# Fitting a nanobody to the loops of an ankyrin repeat protein

How does a binder grip a surface where a few greasy side chains lie among charges and exposed backbone? Covering nonpolar atoms is favorable, but polar groups that lose their water need new partners. That is the problem posed by this site, mostly loop with a short stretch of helix, on an ankyrin repeat domain-containing protein from Enterobacteriaceae.

Target sequence: MTPANDVLSKQISELAYKGQWEPLLNVLENYPSFINAASEKGYTPLHQAAWHGAKRPVIGKLLRMGADKTLATYNKLQTPLDIALEKNR

Starting nanobody: QVQLVETGGGLVQAGGSLRLSCAASGNFLGVNNVGWFRQAPGKQRELVAAIVFGYRPFYADSVKGRFTISRDNTKGSVYLQMNSLKPEDTAVYYCAAFERRAAGVYDEYWGRGTQVTVSS

A model of the two together, with the target as the first chain:
């Protein structure tokens, strides 16, 4: 991964971790290939949306942009659905 | 509900191969996500390889092309074929299974681990 791509991936991961959906979606609209950018522990924007209980418009937008609901985190092998169900979302 | 027992660890020279086996008892067919993790002394446990949704493999970058995970639902077993072993692969290897049983319940099952030591 190039230095510019590494910086962007970290920015996307941080925005998702903080639940900052509007800035996150704006960045992803400009860089759609980063829709599945994963943190060091394997959390994508969709995983974080599941963790935070993001509303349906946010979830829907992520899915329409190509968020992969089948990816698993590297710590507990959780998909976004597994996280949502664990959190009772 | 699921018990996991690892076998197949041991001492091997660099460049060699080992095959780890994980025997599962209990409701193994209900478990979608299984994997091999490893922990070297002084380091955090890390994912090595996994099968998700019962079939989709994942490999850590450090082992891609060298390790192969497989699952035999008939025998209730998970395997890790480890080829081209390096001293950096030295660790305790754990088999783990993850079961979503209900809303709010995500169970983790871990074996006791098996030592793999790769000498130079």
């Amino acid at each position: 991964m190039t230095p510019a791509n590494d910086v962007l991936s970290k920015q996307i991961s941080e925005l998702a971790y903080k639940g900052q959906w509007e800035p996150l979606l704006n960045v992803l609209e400009n860089y759609p290939s980063f829709i599945n950018a994963a943190s060091e522990k394997g959390y994508t924007p969709l995983h974080q949306a599941a963790w935070h209980g993001a509303k349906r418009p946010v979830i829907g937008k992520l899915l329409r942009m190509g968020a992969d609901k089948t990816l698993a985190t590297y710590n507990k092998l959780q998909t976004p659905l597994d996280i949502a169900l664990e959190k009772n979302r | 509900q699921v018990q996991l027992v690892e076998t197949g660890g041991g001492l091997v020279q660099a460049g060699g191969s080992l095959r780890l086996s994980c025997a599962a008892s209990g409701n193994f067919l209900g478990v979608n996500n299984v994997g091999w993790f490893r922990q070297a002394p002084g380091k955090q446990r890390e994912l090595v390889a996994a099968i998700v949704f019962g079939y989709r493999p994942f490999y850590a970058d450090s082992v891609k092309g060298r390790f192969t995970i497989s699952r035999d639902n008939t025998k209730g077993s998970v395997y890790l074929q480890m080829n081209s072993l390096k001293p950096e692969d030295t660790a305790v290897y754990y088999c783990a299974a993850f079961e979503r049983r209900a809303a709010g319940v995500y169970d983790e099952y871990w074996g006791r681990g098996t030592q793999v030591t790769v000498s130079s």

All structures and binding outcomes here are computed predictions, not measurements. Residues are numbered sequentially along each chain, without an antibody numbering scheme. Those named between 68 and 89 belong to the target, and all others to the binder.

In the starting model, binder residues N33, F37, L47, A50 and F98 surround target L77. CDR2 meets the target around T70 and Y74, while CDR3 reaches from K76 to E86. Each trial is compared with its parent, the best design so far.

## Trial 1

What is the predicted effect of Y106Q on binding? Negative.

In CDR3, the parent's Y106 hydrogen-bonds to the backbone of target K76 and L77 and lies against K76, Q78, D82 and E86. Glutamine can also hydrogen-bond but covers less surface, which may matter in this parent. The variant has no reliable pose, so its contacts are unknown.

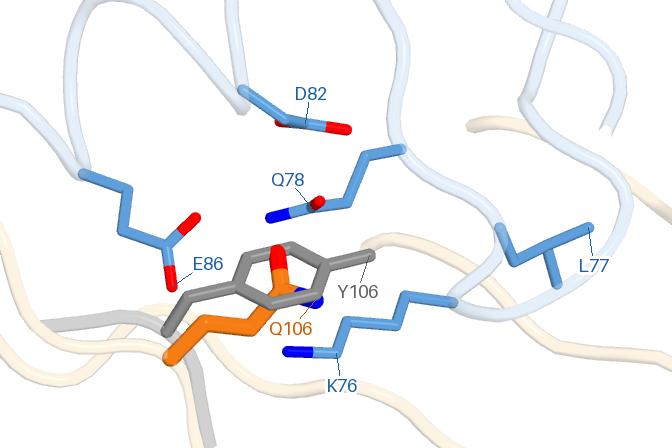
Y106Q beside target K76, L77, Q78, D82 and E86, with the old side chain gray, the new one orange and target residues blue. Throughout, dashed lines are the polar contacts of just the one model drawn; the text goes by what most predictions agree on, which may be fewer bonds.

## Trial 2

Should F98K be considered a downgrade from the parent? Yes, a predicted downgrade.

The F98 ring in CDR3 rests on target K76 and L77. Lysine would bring a positive charge next to another lysine and a leucine, a plausible reason why no convincing complex emerges.

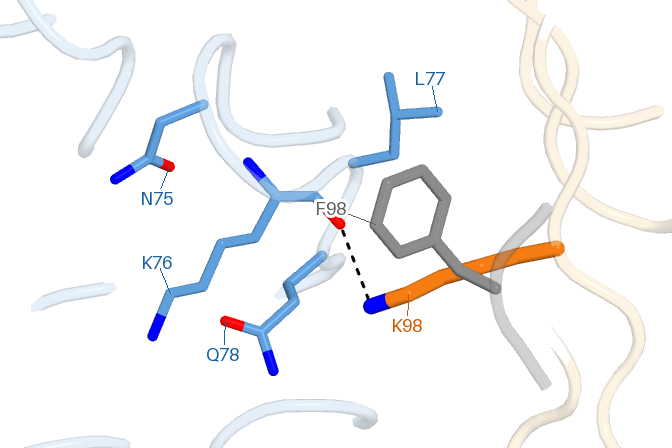
F98K with target N75, K76, L77 and Q78.

## Trial 3

Is the E108D variant a weaker or stronger partner for the target? Weaker, the model suggests.

E108, in CDR3, leans on target K76 and forms a salt bridge with it. Aspartate keeps the charge but is one methylene shorter. Reach may therefore matter, although the pose is too uncertain to show a broken bridge.

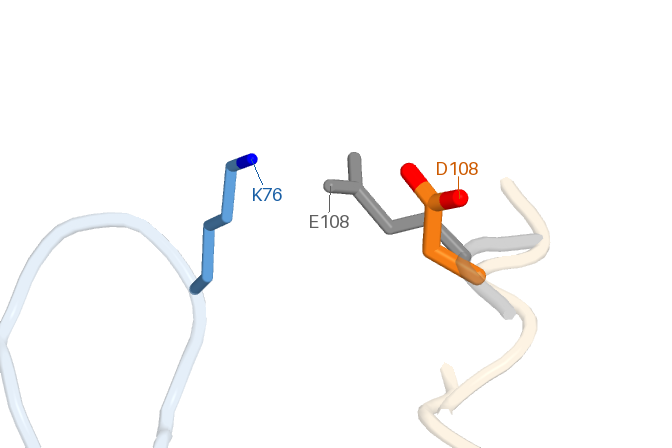
E108D near target K76, overlaid on the parent's pose.

## Trial 4

Which direction does predicted binding move with E108V? Downward.

Valine has neither the charge nor the length to pair with target K76, and the variant's placement is unresolved. Together with E108D, this suggests that the parent benefits from a long acidic side chain here.

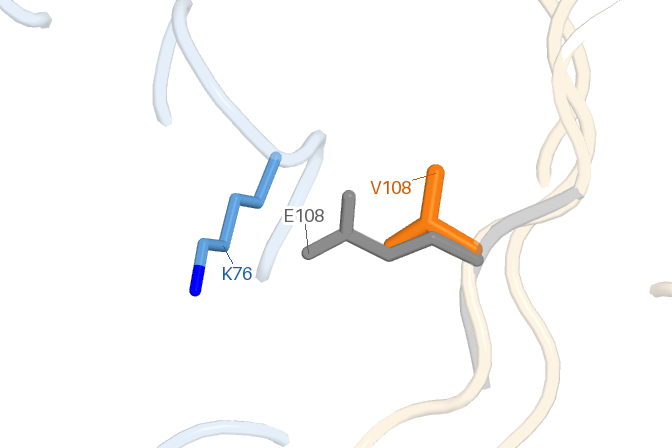
E108V near target K76, overlaid on the parent's pose.

## Trial 5

Is the F98D variant expected to keep, gain or lose binding? Likely to lose it.

Aspartate might attract target K76, but it cannot cover L77 as the ring does. No dependable pose results. Since both charges fare badly at position 98, the likelier requirement is nonpolar bulk.

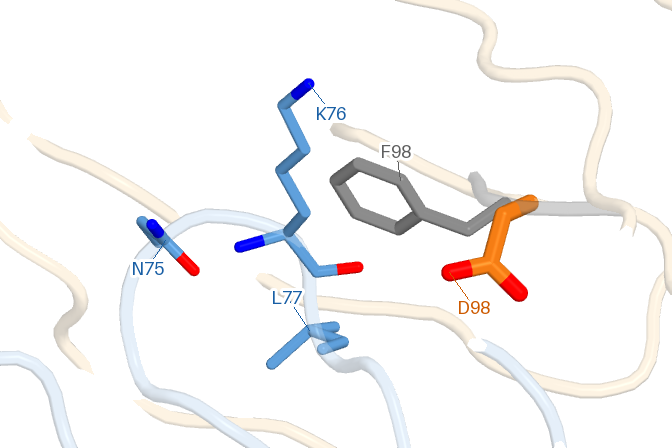
F98D with target N75, K76 and L77, overlaid on the parent's pose.

## Trial 6

What is the modelled effect of G35H together with G104A? Negative.

G35, in CDR1, only grazes target L77, while G104, in CDR3, makes a backbone-to-backbone hydrogen bond with target L85. Histidine could crowd the first spot and alanine could restrict the loop at the second. With both changed and no trustworthy pose, neither can be singled out.

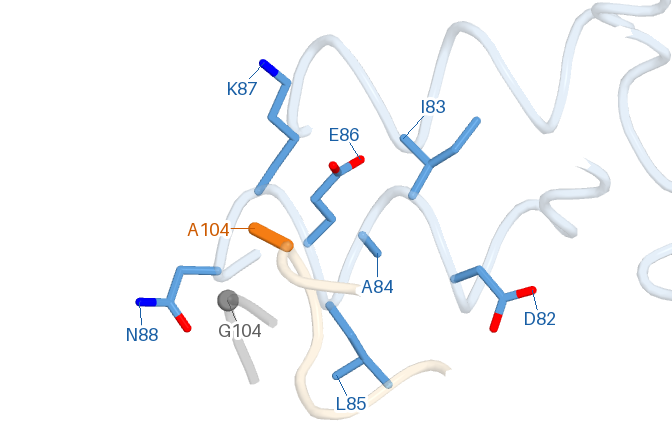
G104A beside target D82 through N88, overlaid on the parent's pose.

## Trial 7

Does R56P count as a downgrade? Yes, in the prediction it does.

R56, in CDR2, forms a salt bridge with target D68 and a hydrogen bond with T70. Proline can make neither and also constrains the backbone. Either could explain why the variant finds no clear pose.

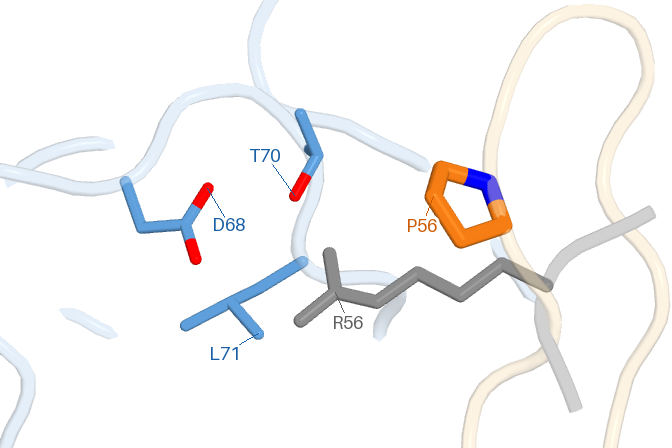
R56P with target D68, T70 and L71.

## Trial 8

Does G35R make a weaker or stronger partner? Weaker, by prediction.

This time binder position 35 changes alone. Arginine puts a long, charged side chain where glycine just brushes target L77. The complex is poorly defined, but a shortage of room is a reasonable inference.

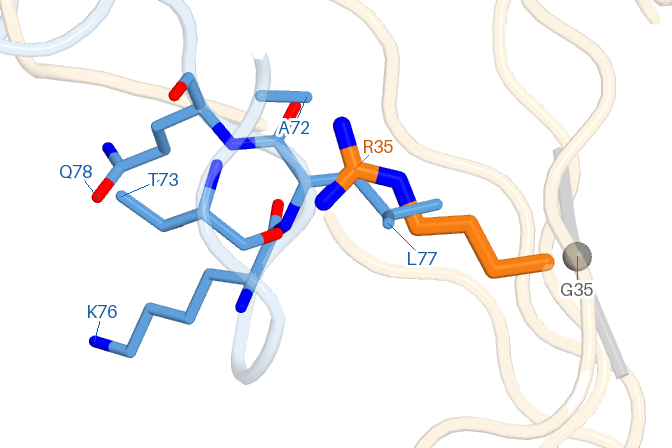
G35R with target A72, T73, K76, L77 and Q78, overlaid on the parent's pose.

## Trial 9

Which way does modelled binding move with G35N and F53H? Downward.

F53, in CDR2, sits against target T70 and T79, and histidine offers a smaller, more polar ring. Asparagine again adds bulk near target L77. Without a credible pose the effects cannot be separated, though every variant that replaces G35 has fallen behind.

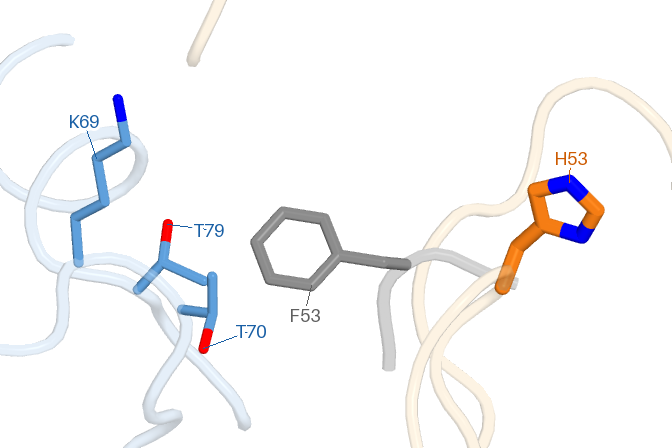
F53H with target K69, T70 and T79, overlaid on the parent's pose.

## Trial 10

Should we expect Y106D to keep, gain or lose binding? It is likely to lose binding.

Aspartate is far shorter than tyrosine and cannot normally donate a side-chain hydrogen bond to the target backbone at K76 or L77. It would also put negative charge near target D82 and E86. These remain inferences, as the model settles on no pose.

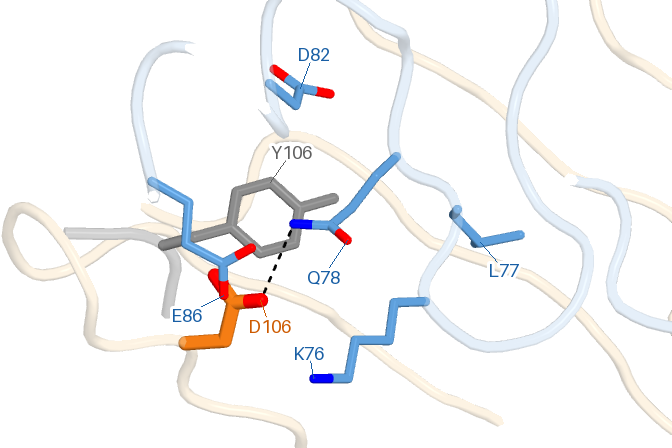
Y106D with target K76, L77, Q78, D82 and E86.

## Trial 11

What does R56H do to predicted binding? Weakens it.

Histidine is shorter than arginine and mostly neutral, making it a poor replacement in the salt bridge to target D68. Its placement is uncertain, but lost charge and reach would account for both substitutions at position 56.

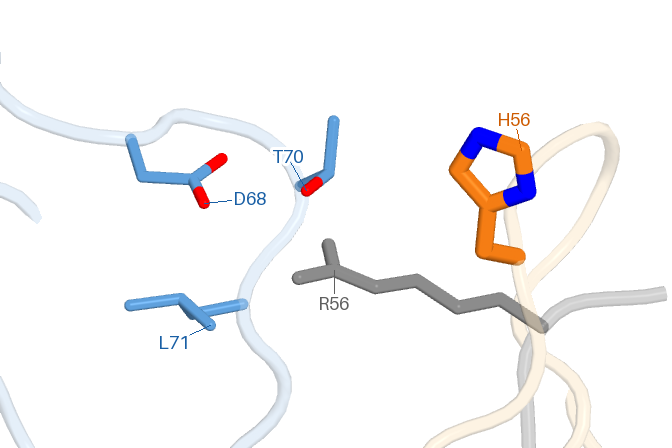
R56H with target D68, T70 and L71.

## Trial 12

Is F58L a step down from the parent? Yes, a computed downgrade.

F58, in CDR2, lies against target Y74. Leucine stays nonpolar but gives up the flat ring, and it has no side-chain hydrogen bond to offer in exchange. That may be why no firm pose appears.

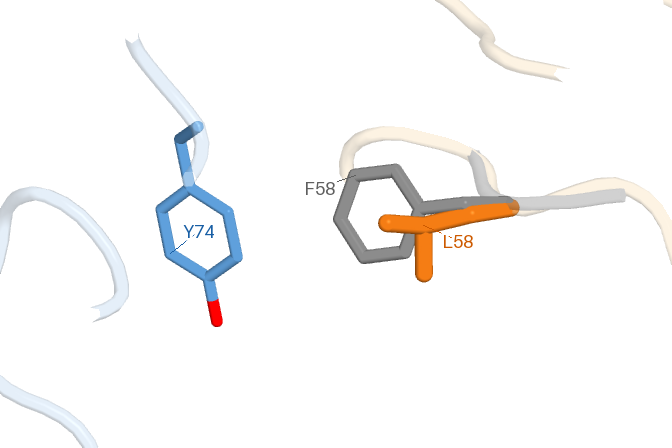
F58L near target Y74, overlaid on the parent's pose.

## Trial 13

Is the Y106T variant a weaker or stronger partner? Weaker, according to the model.

Threonine retains a hydroxyl but holds it close to the binder's backbone, probably too far from target K76 and L77. Again the binding geometry is unresolved. In this parent, none of the smaller polar residues tried stands in for tyrosine.

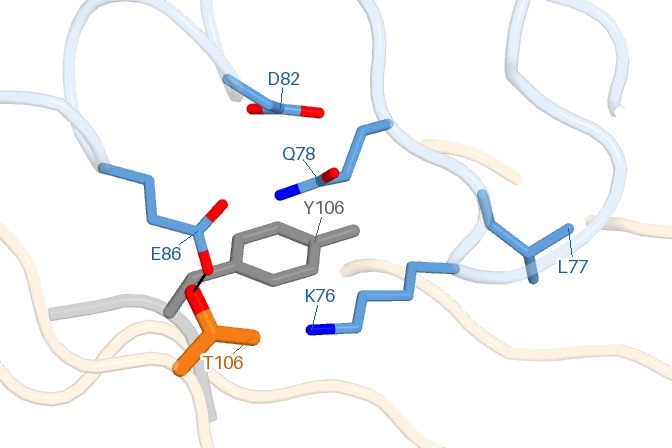
Y106T with target K76, L77, Q78, D82 and E86.

## Trial 14

Which direction does predicted binding take with F53Y? Upward.

F53 touches target T70 and T79, yet Y53 holds no consistent contact with the target. Instead, binder Y55 now rests on T70. The added hydroxyl may favor a different arrangement of CDR2, but the contacts do not really explain the gain. F53Y is carried forward.

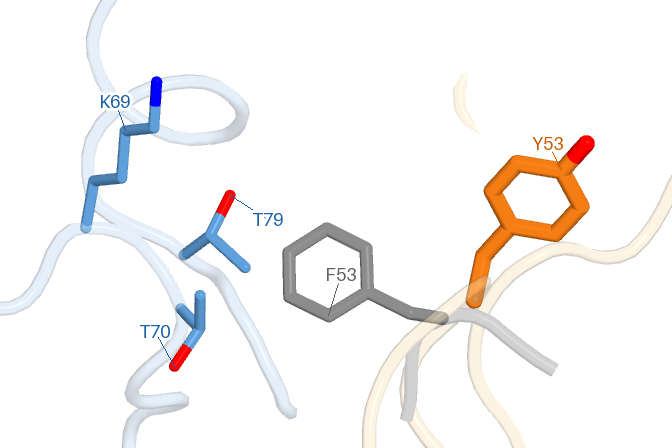
F53Y with target K69, T70 and T79.

## Trial 15

Is F58Q expected to keep, gain or lose binding? Likely to gain it.

In the new parent, F58 no longer has a stable target contact. Q58 lies against target A72 and hydrogen-bonds to its backbone. Binder V52 also gains contact with target T79, and R56 regains its salt bridge to D68.

An amide can satisfy exposed backbone in a way that phenylalanine and leucine cannot, which plausibly explains the gain, although leucine was tried in a different parent. F58Q joins F53Y.

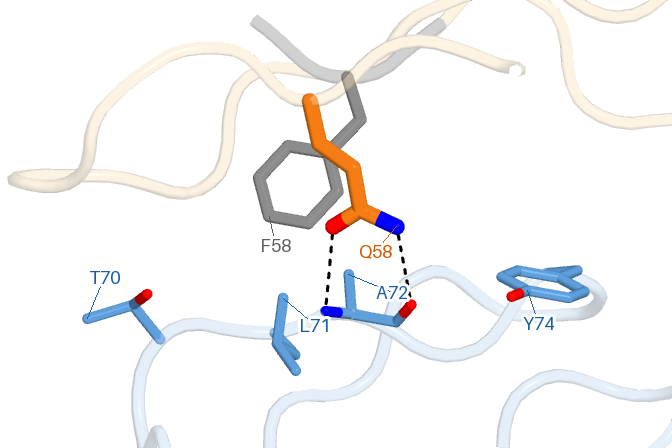
F58Q with target T70, L71, A72 and Y74.

## Trial 16

What is the predicted effect of N33R with Y55M? Negative.

In this parent, N33 of CDR1 hydrogen-bonds to target D82 and the backbone of L77. R33 touches L77 and forms a salt bridge with D82, but gives up the backbone bond. In CDR2, Y55 covers target T70 and T79, whereas M55 keeps only T70.

Elsewhere, binder Y53 gains packing and a hydrogen bond with D82, and the G104 backbone bonds to target E86. However, V52 leaves T79, and R100 loses both its salt bridge to D82 and its contact with L85. The new arginine may simply displace R100, though neither substitution is tested alone.

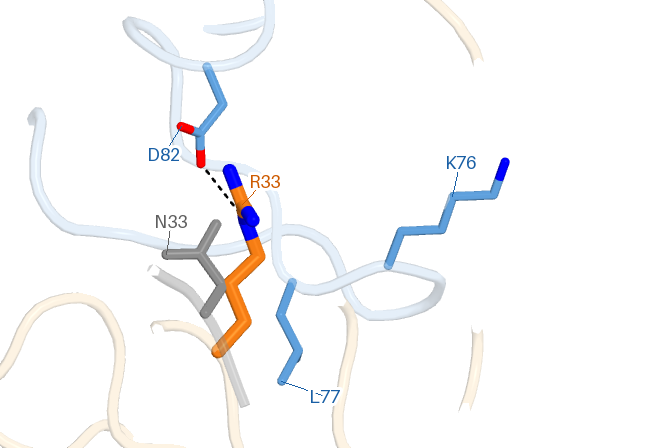
N33R with target K76, L77 and D82.

## Trial 17

Is F98K a downgrade from a parent carrying F53Y and F58Q? Yes, and the predicted drop is large.

F98 still rests on target K76 and L77, and lysine again leaves the complex without a reliable pose. The need for a nonpolar side chain here seems to persist despite the changes in CDR2.

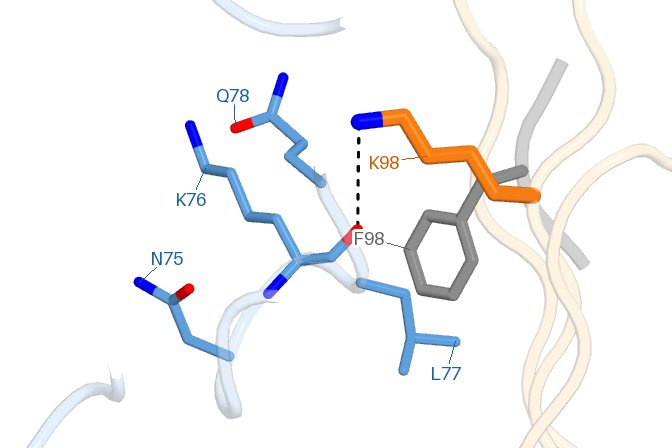
F98K with target N75, K76, L77 and Q78.

## Trial 18

Do A103D and Y106Q together make a weaker or stronger partner? Stronger, the prediction indicates.

In CDR3, A103 skims target L85 and N88, while D103 only grazes R89, so no salt bridge can be claimed. Q106 keeps tyrosine's hydrogen bond to the K76 backbone and its contact with Q78, but gives up the rest. Binder Y53 now lies against target T79 and D82 and hydrogen-bonds to D82. The V52–T79 contact, the R56–D68 salt bridge and Q58's packing on A72 are lost.

Y106Q alone lowered predicted binding in trial 1, so context evidently matters. Perhaps Y53 takes over at D82, or D103 shifts the loop, but the trial cannot apportion credit. Both substitutions are kept.

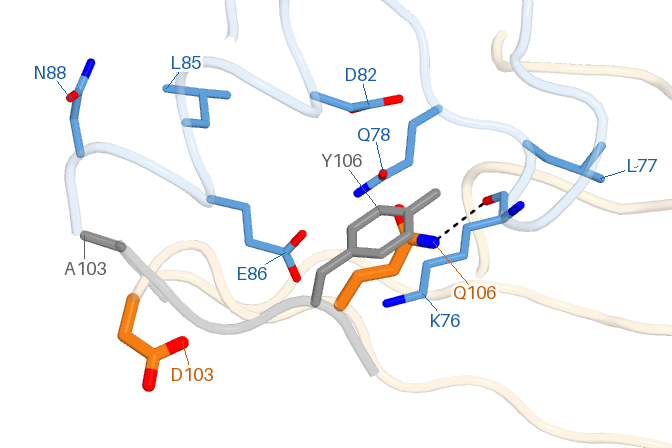
Y106Q and A103D with target K76, L77, Q78, D82, L85, E86 and N88.

## What the target wants

The best design carries F53Y, F58Q, A103D and Y106Q. It is predicted to bind far better than the starting nanobody, with a confidently modelled interface.

Final sequence: QVQLVETGGGLVQAGGSLRLSCAASGNFLGVNNVGWFRQAPGKQRELVAAIVYGYRPQYADSVKGRFTISRDNTKGSVYLQMNSLKPEDTAVYYCAAFERRADGVQDEYWGRGTQVTVSS

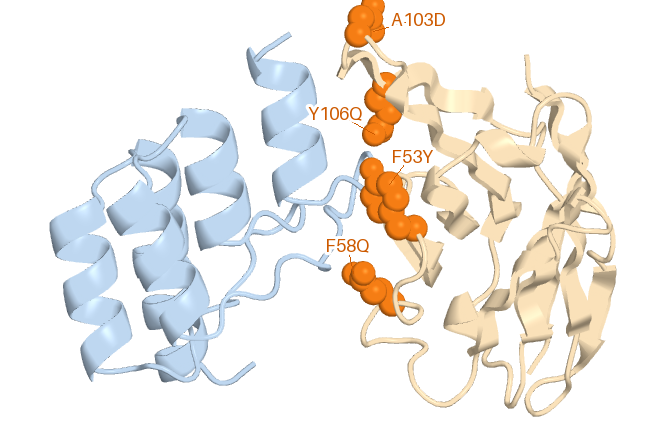
The final complex, with the target pale blue, the binder pale orange and the side chains that differ from the start as orange spheres.

The predictions favor a nonpolar enclosure for target L77, built from binder F37, L47, A50 and F98, with glycine retained at position 35. Around it, they favor neutral amides that bond to target backbone: N33 to L77, Q58 to T70 and A72, and Q106 to K76. Target D82 is met by binder N33, Y53 and the positive charge of R100. Binder V52, Y55 and V105 add packing against target A72, T70 and R89, respectively.

The predictions disfavor either charge at position 98, larger residues at 35, and the pairing of N33R with Y55M. In the starting design they also disfavor leucine at 58, short polar residues at 106, and the replacements tried for R56 and E108, although neither salt bridge features in the final interface. Glutamine at 106 is favored only alongside the other retained substitutions, so a side chain is best judged in the parent that will carry it.